Shaping a nanobody against a DUF6673 domain-containing protein

The starting design was a 120-residue nanobody set against a helical face of a DUF6673 domain-containing protein from Oscillospiraceae. All structures and binding outcomes here were computed, not measured.

Target sequence: MRINGVELPLDLYDLETAGRVQKALCNLSQELGALERKDVDWCESLREQMGAICRFFDTAFGKGTARRLFGRRQNLRSGYDAVNEFFRAFYEIRSRPDML

Starting nanobody: EVQLVESGGGLVQAGGSLRLSCAASGFTISGGWSYWYRQAPGKEREWVAAILRFGFTDYADSVKGRFTISRDNSKNTVYLQMNSLKPEDTAVYYCNVWDVSSGGTLKYYWGQGTQVTVSS

The two are predicted to dock like this:
Amino acid sequence: MRINGVELPLDLYDLETAGRVQKALCNLSQELGALERKDVDWCESLREQMGAICRFFDTAFGKGTARRLFGRRQNLRSGYDAVNEFFRAFYEIRSRPDML
Amino acid sequence: EVQLVESGGGLVQAGGSLRLSCAASGFTISGGWSYWYRQAPGKEREWVAAILRFGFTDYADSVKGRFTISRDNSKNTVYLQMNSLKPEDTAVYYCNVWDVSSGGTLKYYWGQGTQVTVSS
């Protein structure tokens, strides 16, 4: 798949790759869920959300991936756009109306 | 038992409006990633809109400014408000929700779809 001009190889028939992606999705869901329950100021919330997104891509595709996608100036809209693009591409690989 | 049920489709004239609903049961929709897709006859299913955690939304270019995705957590429901409808919007509309269970098991759910027909 290609996100922000970066080619990210994704072979979900490879069991090691599927395992990393599943772990990354689980971590992202848990981190964002925990953050929604925190009582933090909105600026810190934005920073922690971006951190969770960066960790998602690094877990799924390897260390340094988030830096390649977002560079030094991290923007939370760009982070969520990249996550959305991932889910759309992931859907195309795995999707049918009745897929697990 | 997990279900997603779409409703609100129908026949409408061009320029009209419809509001689609996707009601979830068996899991909490606010903890996931919610999408609307559509499929016209003879075409591949295409993404329409997304609502992510913390309320971030995104739209396909073809619907930006006309469609609005929203979520009501108290009703466990995702909505798609469709305004300024065009014949090209004629399709079956599907709700899709992604969730990761506490075992790390990825789950995703599809609704059965609701038909939207826009007459010229």
């Amino acid at each position: 798949m290609r996100i922000n001009g970066v080619e990210l190889p994704l072979d979900l028939y490879d069991l090691e790759t599927a395992g990393r992606v599943q772990k990354a999705l689980c971590n992202l869901s848990q981190e964002l869920g925990a953050l929604e329950r925190k009582d933090v100021d909105w600026c810190e919330s934005l920073r922690e959300q971006m951190g969770a997104i960066c960790r998602f891509f690094d877990t799924a595709f390897g260390k340094g991936t988030a830096r390649r996608l977002f560079g030094r100036r991290q923007n939370l809209r760009s982070g969520y756009d990249a996550v959305n693009e991932f889910f759309r591409a992931f859907y195309e690989i795995r999707s049918r109306p009745d897929m697990l | 038992e997990v279900q997603l049920v779409e409703s609100g489709g129908g026949l409408v004239q061009a320029g009209g409006s419809l509001r689609l609903s996707c009601a979830a049961s068996g899991f909490t929709i606010s903890g996931g990633w919610s999408y609307w897709y559509r499929q016209a006859p003879g075409k591949e299913r295409e993404w329409v809109a997304a609502i992510l955690r913390f309320g971030f939304t995104d739209y396909a270019d073809s619907v930006k400014g006309r469609f609005t995705i929203s979520r009501d957590n108290s009703k466990n429901t995702v909505y798609l408000q469709m305004n300024s409808l065009k014949p090209e919007d004629t399709a079956v509309y599907y709700c899709n929700v992604w969730d990761v269970s506490s075992g790390g098991t990825l789950k995703y759910y599809w609704g059965q779809g609701t038909q939207v027909t826009v007459s010229s």

Residues are numbered sequentially along each chain, without an antibody numbering scheme. The binder's CDR1 laid Trp33 against target Leu28, Leu32 and Phe87. In CDR2, Arg53 and Phe54 gathered around target Glu36, while Phe56 reached target Leu76, Arg77 and Tyr80. CDR3 residues Trp98, Val100 and Leu106 covered a largely hydrophobic surface that included target Leu25, Phe90 and Tyr91, and framework aromatics extended the contact to target Arg88.

A script chose the substitutions. Each variant was built on and compared with the template, meaning the best design up to that point.

1. Where R53H was made in CDR2, predicted affinity climbed. Arginine had formed a salt bridge with target Glu36 and a hydrogen bond to the backbone of target Ser29. Histidine gave these up but rested against target Ser29, Leu32 and Glu36, and binder Trp33 gained contact with target Leu25. A compact ring may suit this spot better than a long, flexible cation, whose exposed salt bridge can be worth little. This variant became the template.

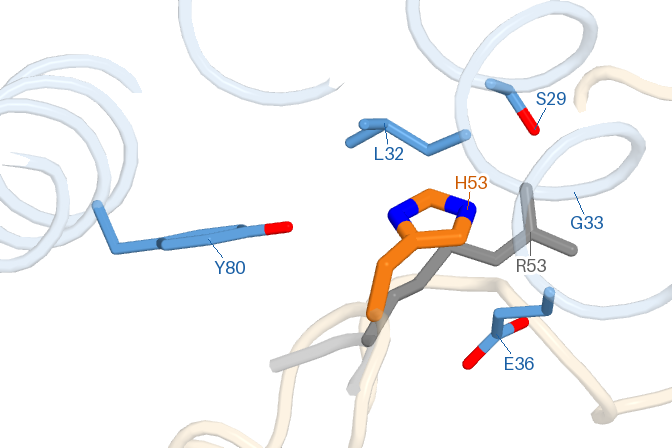
R53H beside target Ser29, Leu32 and Glu36, with the old side chain gray, the new one orange and target residues blue. Throughout, dashed lines are the polar contacts of just the one model drawn; the discussion ignores those that don't recur across predictions.

2. What L52G did to predicted binding was reduce it sharply. The CDR2 leucine had leaned on target Tyr80, whereas glycine made no lasting contact, and binder Trp33 traded target Leu25 and Ser29 for Val83. Removing the side chain probably left a hollow and loosened the loop. The template kept Leu52.

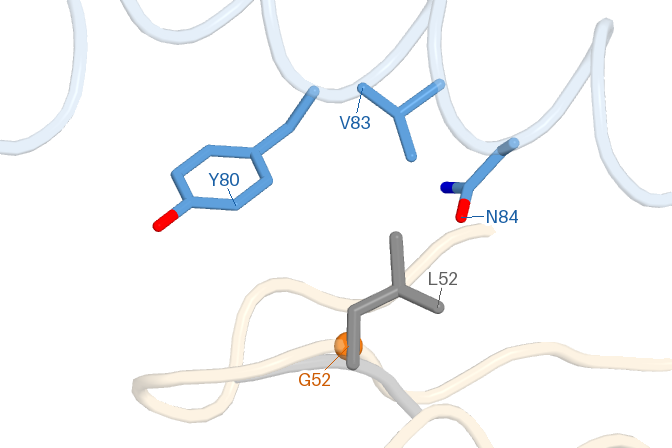
L52G with target Tyr80, Val83 and Asn84.

3. The A50S+F56L+T105S variant's predicted affinity sank below the template's. Binder positions 50 and 105 only grazed the target, before and after. At position 56, phenylalanine had covered target Arg77 and Tyr80, but leucine reached only Tyr80. Losing the broad ring is a plausible cause, though the substitutions were not separated. None was kept.

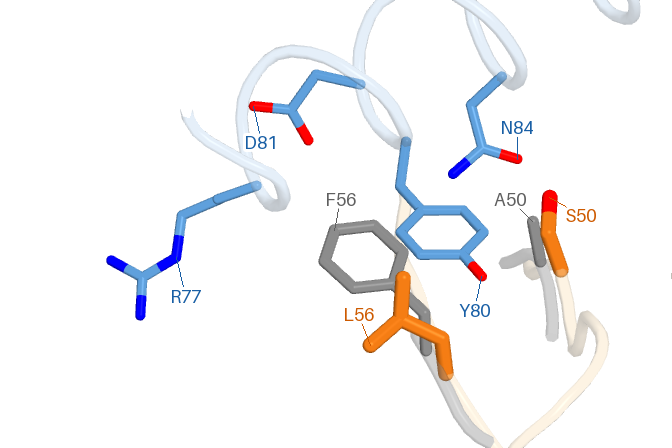
F56L and A50S near target Arg77, Tyr80, Asp81 and Asn84.

4. D58S+L106T left the binder's modelled hold looser. Serine in CDR2 removed an awkward negative charge near target Asp81, but also the hydrogen bond to target Asn84. In CDR3, threonine still touched target Leu25 and hydrogen-bonded to Gln22, where leucine had made nonpolar contact with both. Either the lost bond or the smaller hydrophobic surface could have been costly, and the pair was dropped.

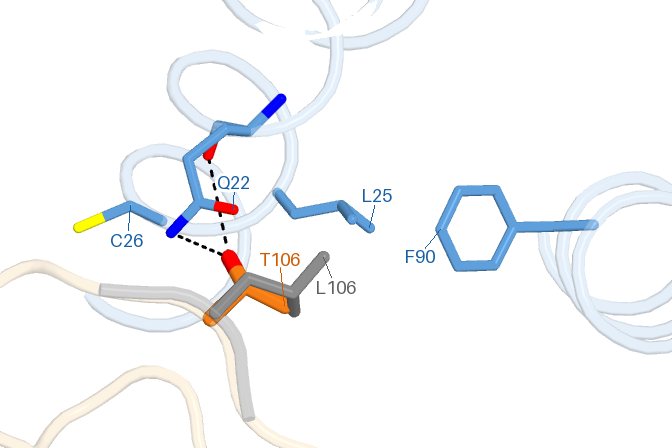
L106T with target Gln22, Leu25, Cys26 and Phe90.

5. F56L+G104L+L106A was predicted to reduce affinity greatly. No reliable binding arrangement emerged, so the new contacts could not be read. The substitutions shrank binder side chains that had met target Arg77, Tyr80, Gln22 and Leu25, and added bulk at a glycine close to target Cys26. Lost packing and crowding were both possible. The template stood.

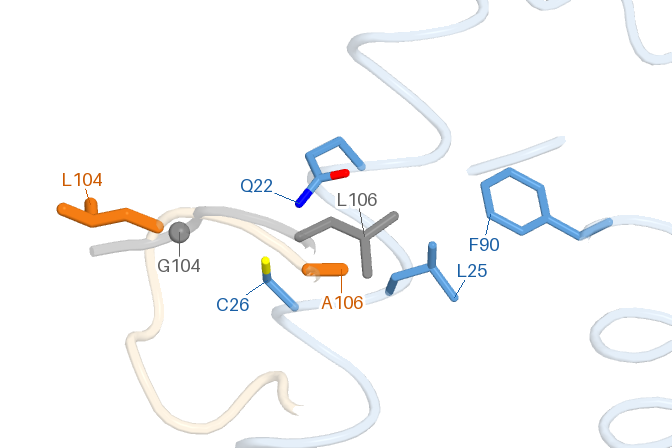
L106A and G104L near target Gln22, Leu25, Cys26 and Phe90.

6. With F54L+V100Y+L106I, predicted affinity fell steeply. Binder Leu54 and Ile106 kept their predecessors' partners. Valine at position 100 had sat against target Cys26 and Ser29, while the larger tyrosine met Leu25, Ser29 and Phe87, and binder Trp33 lost Ser29. The new ring may have disturbed a snug region, but the contacts do not single out a cause. The variant was set aside.

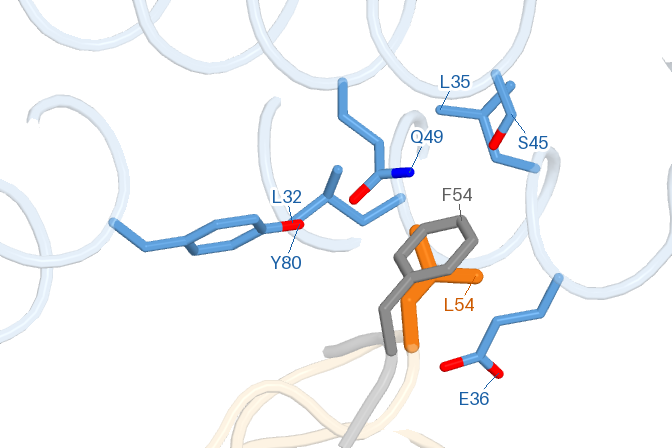
F54L with target Leu32, Leu35, Glu36 and Gln49.

7. What G31S did to computed binding was weaken it drastically. This CDR1 glycine had only brushed target Ser29 and Glu36, yet with serine the complex could not be modelled with confidence. Glycine may permit a backbone turn or a close approach that even a small side chain hinders. Gly31 stayed.

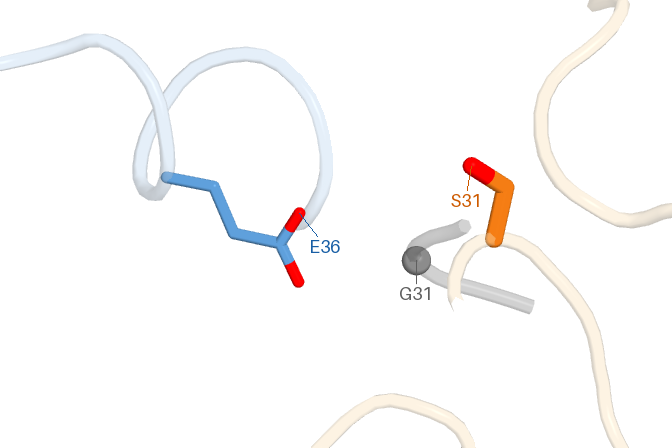
G31S near target Glu36.

8. The F56Y+Y108F variant's predicted affinity rose above the template's. Tyr56 preserved the ring contacts with target Arg77 and Tyr80 and added a hydrogen bond to target Asp81, a natural partner for a hydroxyl. In CDR3, Tyr108 had scarcely reached target Arg94 and Met99, whereas phenylalanine settled against Phe90 and Arg94. Either could have helped, outweighing the loss of binder Leu52's contact with target Tyr80 and binder Asp58's bond to target Asn84. Both were carried forward.

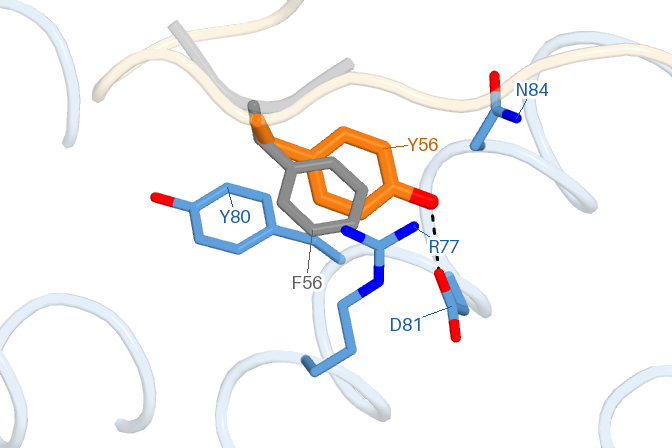
F56Y with target Arg77, Tyr80, Asp81 and Asn84.

9. F54L on its own left the predicted grip weaker. Like phenylalanine, leucine touched target Leu35, Glu36 and Gln49 and kept a backbone hydrogen bond to Glu36. Binder Arg71 gained a salt bridge to that glutamate, while binder Tyr56 lost packing against target Asp81. The unchanged partners at position 54 explain little, but the flat ring may fill the site more fully. Phe54 remained.

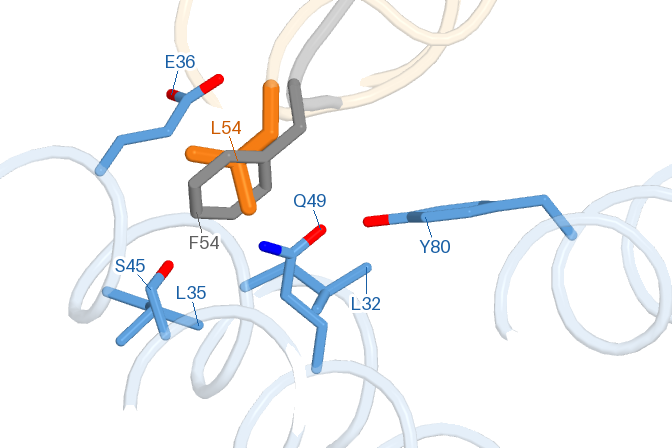
F54L among target Leu35, Glu36, Ser45 and Gln49.

10. F54T+Y56M, compared with the template, was predicted to lower affinity severely. No trustworthy placement was found. Both CDR2 rings were gone, one from the target's Leu35 and Gln49 region and the other from Arg77, Tyr80 and Asp81. Threonine and methionine probably could not replace those surfaces, and neither was kept.

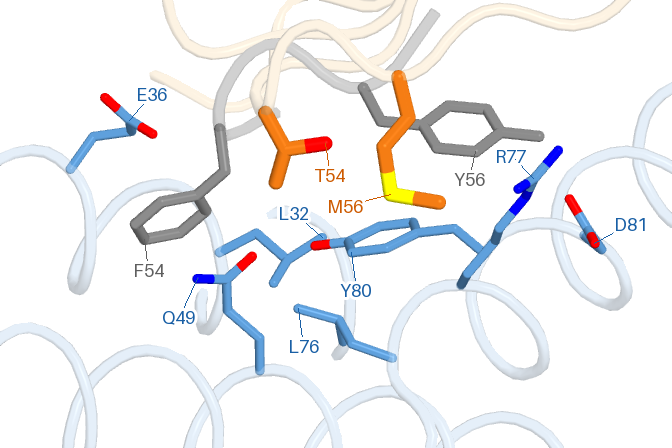
F54T and Y56M with target Glu36, Gln49, Arg77, Tyr80 and Asp81.

11. Where S102M was made, predicted affinity was essentially preserved. Neither serine nor methionine at this CDR3 position engaged the target steadily, so the added hydrophobic surface apparently found no partner. The template was unchanged.

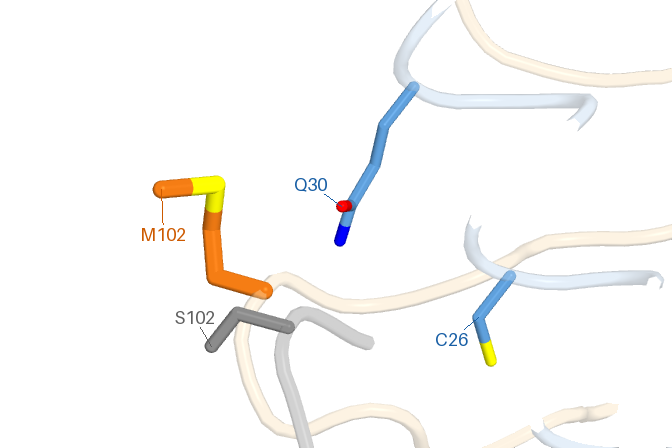
S102M near target Cys26 and Gln30.

12. What G55N did to predicted binding was improve it. Neither residue made a persistent target contact, so the contacts offer no explanation. Asparagine tolerates many of the turn conformations that glycine adopts, and may have steadied CDR2 between Phe54 and Tyr56. It joined the template.

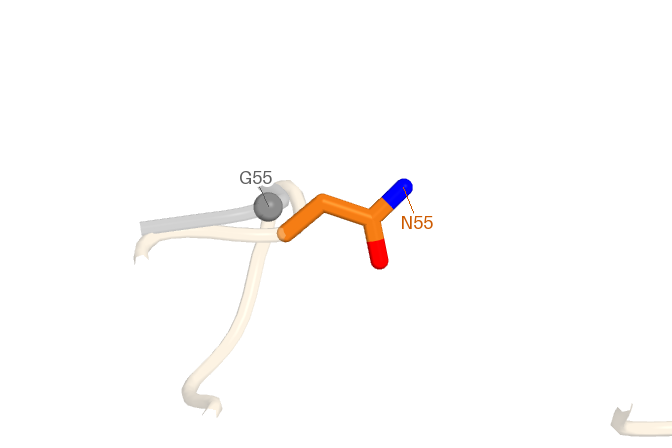
G55N, with no target residue close enough to be drawn.

13. The A50V+L52M+S102G variant's computed affinity exceeded the template's. Binder Leu52, by now resting on target Phe87, gave way to a methionine lying against target Val83 and Asn84. Position 50 still only skimmed target Asn84, and position 102 stayed clear. Flexible methionine may have fitted the helix better, although it was not tested alone and binder Trp33, Trp98 and Phe108 lost some packing. All three substitutions were retained.

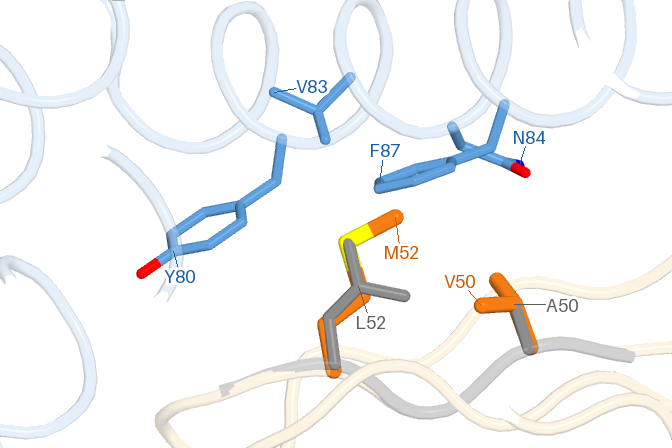
L52M and A50V with target Tyr80, Val83, Asn84 and Phe87.

14. F54L, made on this newer template, left the modelled hold looser. Leucine again matched phenylalanine's contacts with target Leu35, Glu36 and Gln49. Elsewhere, binder His53 gained contact with target Ser29, and binder Asp58 lost a salt bridge to target Arg77. A repeated loss with different side effects pointed to the ring's own fit, and Phe54 was kept.

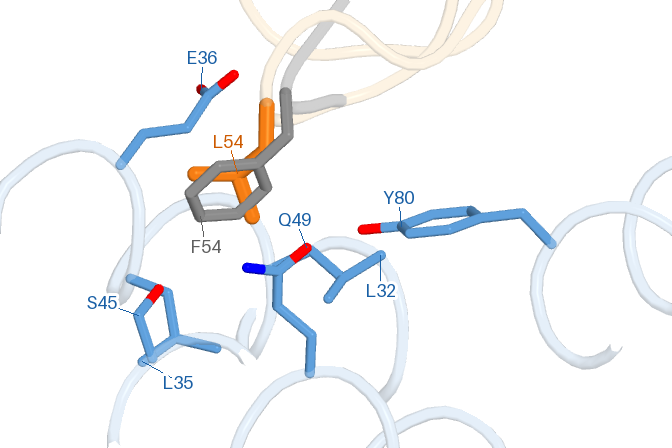
F54L beside target Leu32, Leu35, Glu36 and Gln49.

15. S30G+Y35E+F108W was predicted to enhance affinity. Binder Tyr35 had hydrogen-bonded to target Asn84 and touched Phe87, whereas glutamate formed a salt bridge with target Arg88. Phe108 had been reaching only target Arg94, and the larger tryptophan spanned Phe90 as well. Position 30 made no steady contact either way. Binder Trp33 also regained target Leu25. Charge pairing and wider aromatic coverage were both plausible contributors, and the whole set entered the template.

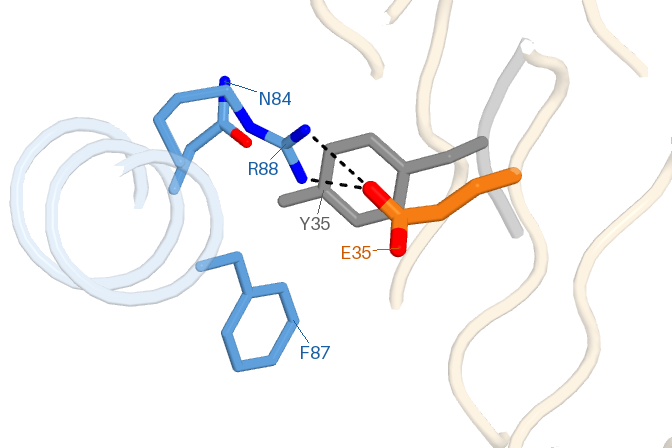
Y35E with target Asn84, Phe87 and Arg88.

16. With F54W+G104Y+L106F, predicted affinity plunged, and no dependable complex was obtained. All three substitutions added bulk, at binder Phe54 near target Leu35, at Gly104, whose backbone had bonded to target Gln22, and at Leu106 against target Gln22 and Leu25. Crowding was a reasonable suspect, though its location was unresolved. None was adopted.

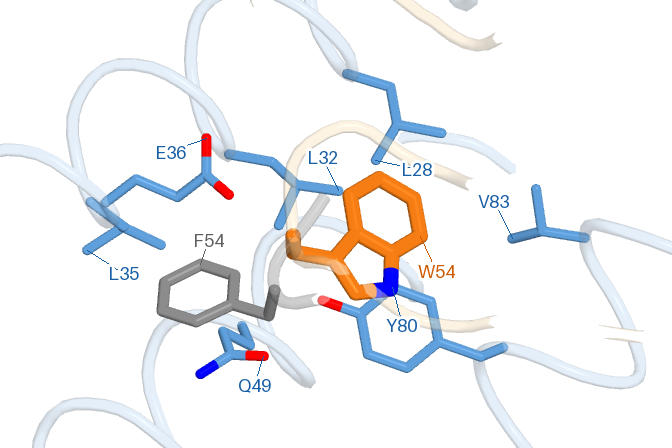
F54W laid onto the earlier design's pose, with target Leu32, Leu35, Glu36 and Gln49.

The best design overall was variant 15, with a confidently modelled interface and predicted binding far better than at the start. It carried S30G+Y35E+A50V+L52M+R53H+G55N+F56Y+S102G+Y108W.

Final nanobody: EVQLVESGGGLVQAGGSLRLSCAASGFTIGGGWSEWYRQAPGKEREWVAVIMHFNYTDYADSVKGRFTISRDNSKNTVYLQMNSLKPEDTAVYYCNVWDVSGGGTLKWYWGQGTQVTVSS

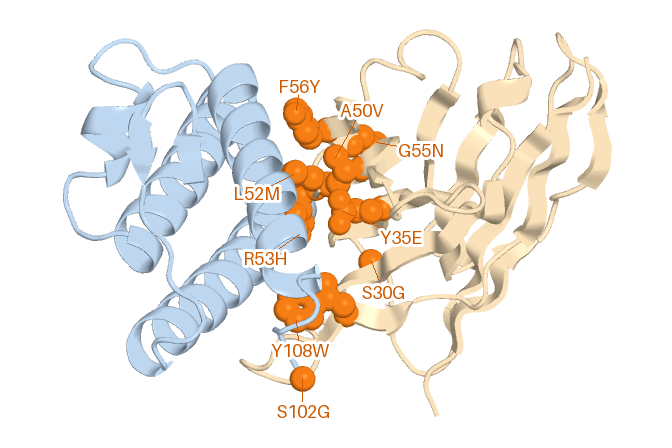
The final complex, with the target pale blue, the binder pale orange and side chains that differ from the start as orange spheres.

The predictions favored a hydrophobic core with well-placed polar partners. Binder Trp33, Trp98, Val100, Leu106 and Trp110, present throughout, covered the target surface around Leu25, Phe87, Phe90 and Tyr91. In CDR2, single substitutions supported histidine over arginine at 53, phenylalanine over leucine at 54, asparagine over glycine at 55, and a substantial side chain at 52, where leucine and methionine both served. Support came only from combined changes for tyrosine at 56 facing target Asp81, glutamate at 35 facing target Arg88, and tryptophan at 108 across target Phe90 and Arg94.

The predictions argued against replacing binder Gly31 with serine, emptying position 52, or giving up the ring at 54. Less directly, they discouraged a nonaromatic residue at 56, bulk at 100 or 104, and departures from Leu106. This target appeared to want side chains sized to each site, with glycine left where the loops may need room or flexibility.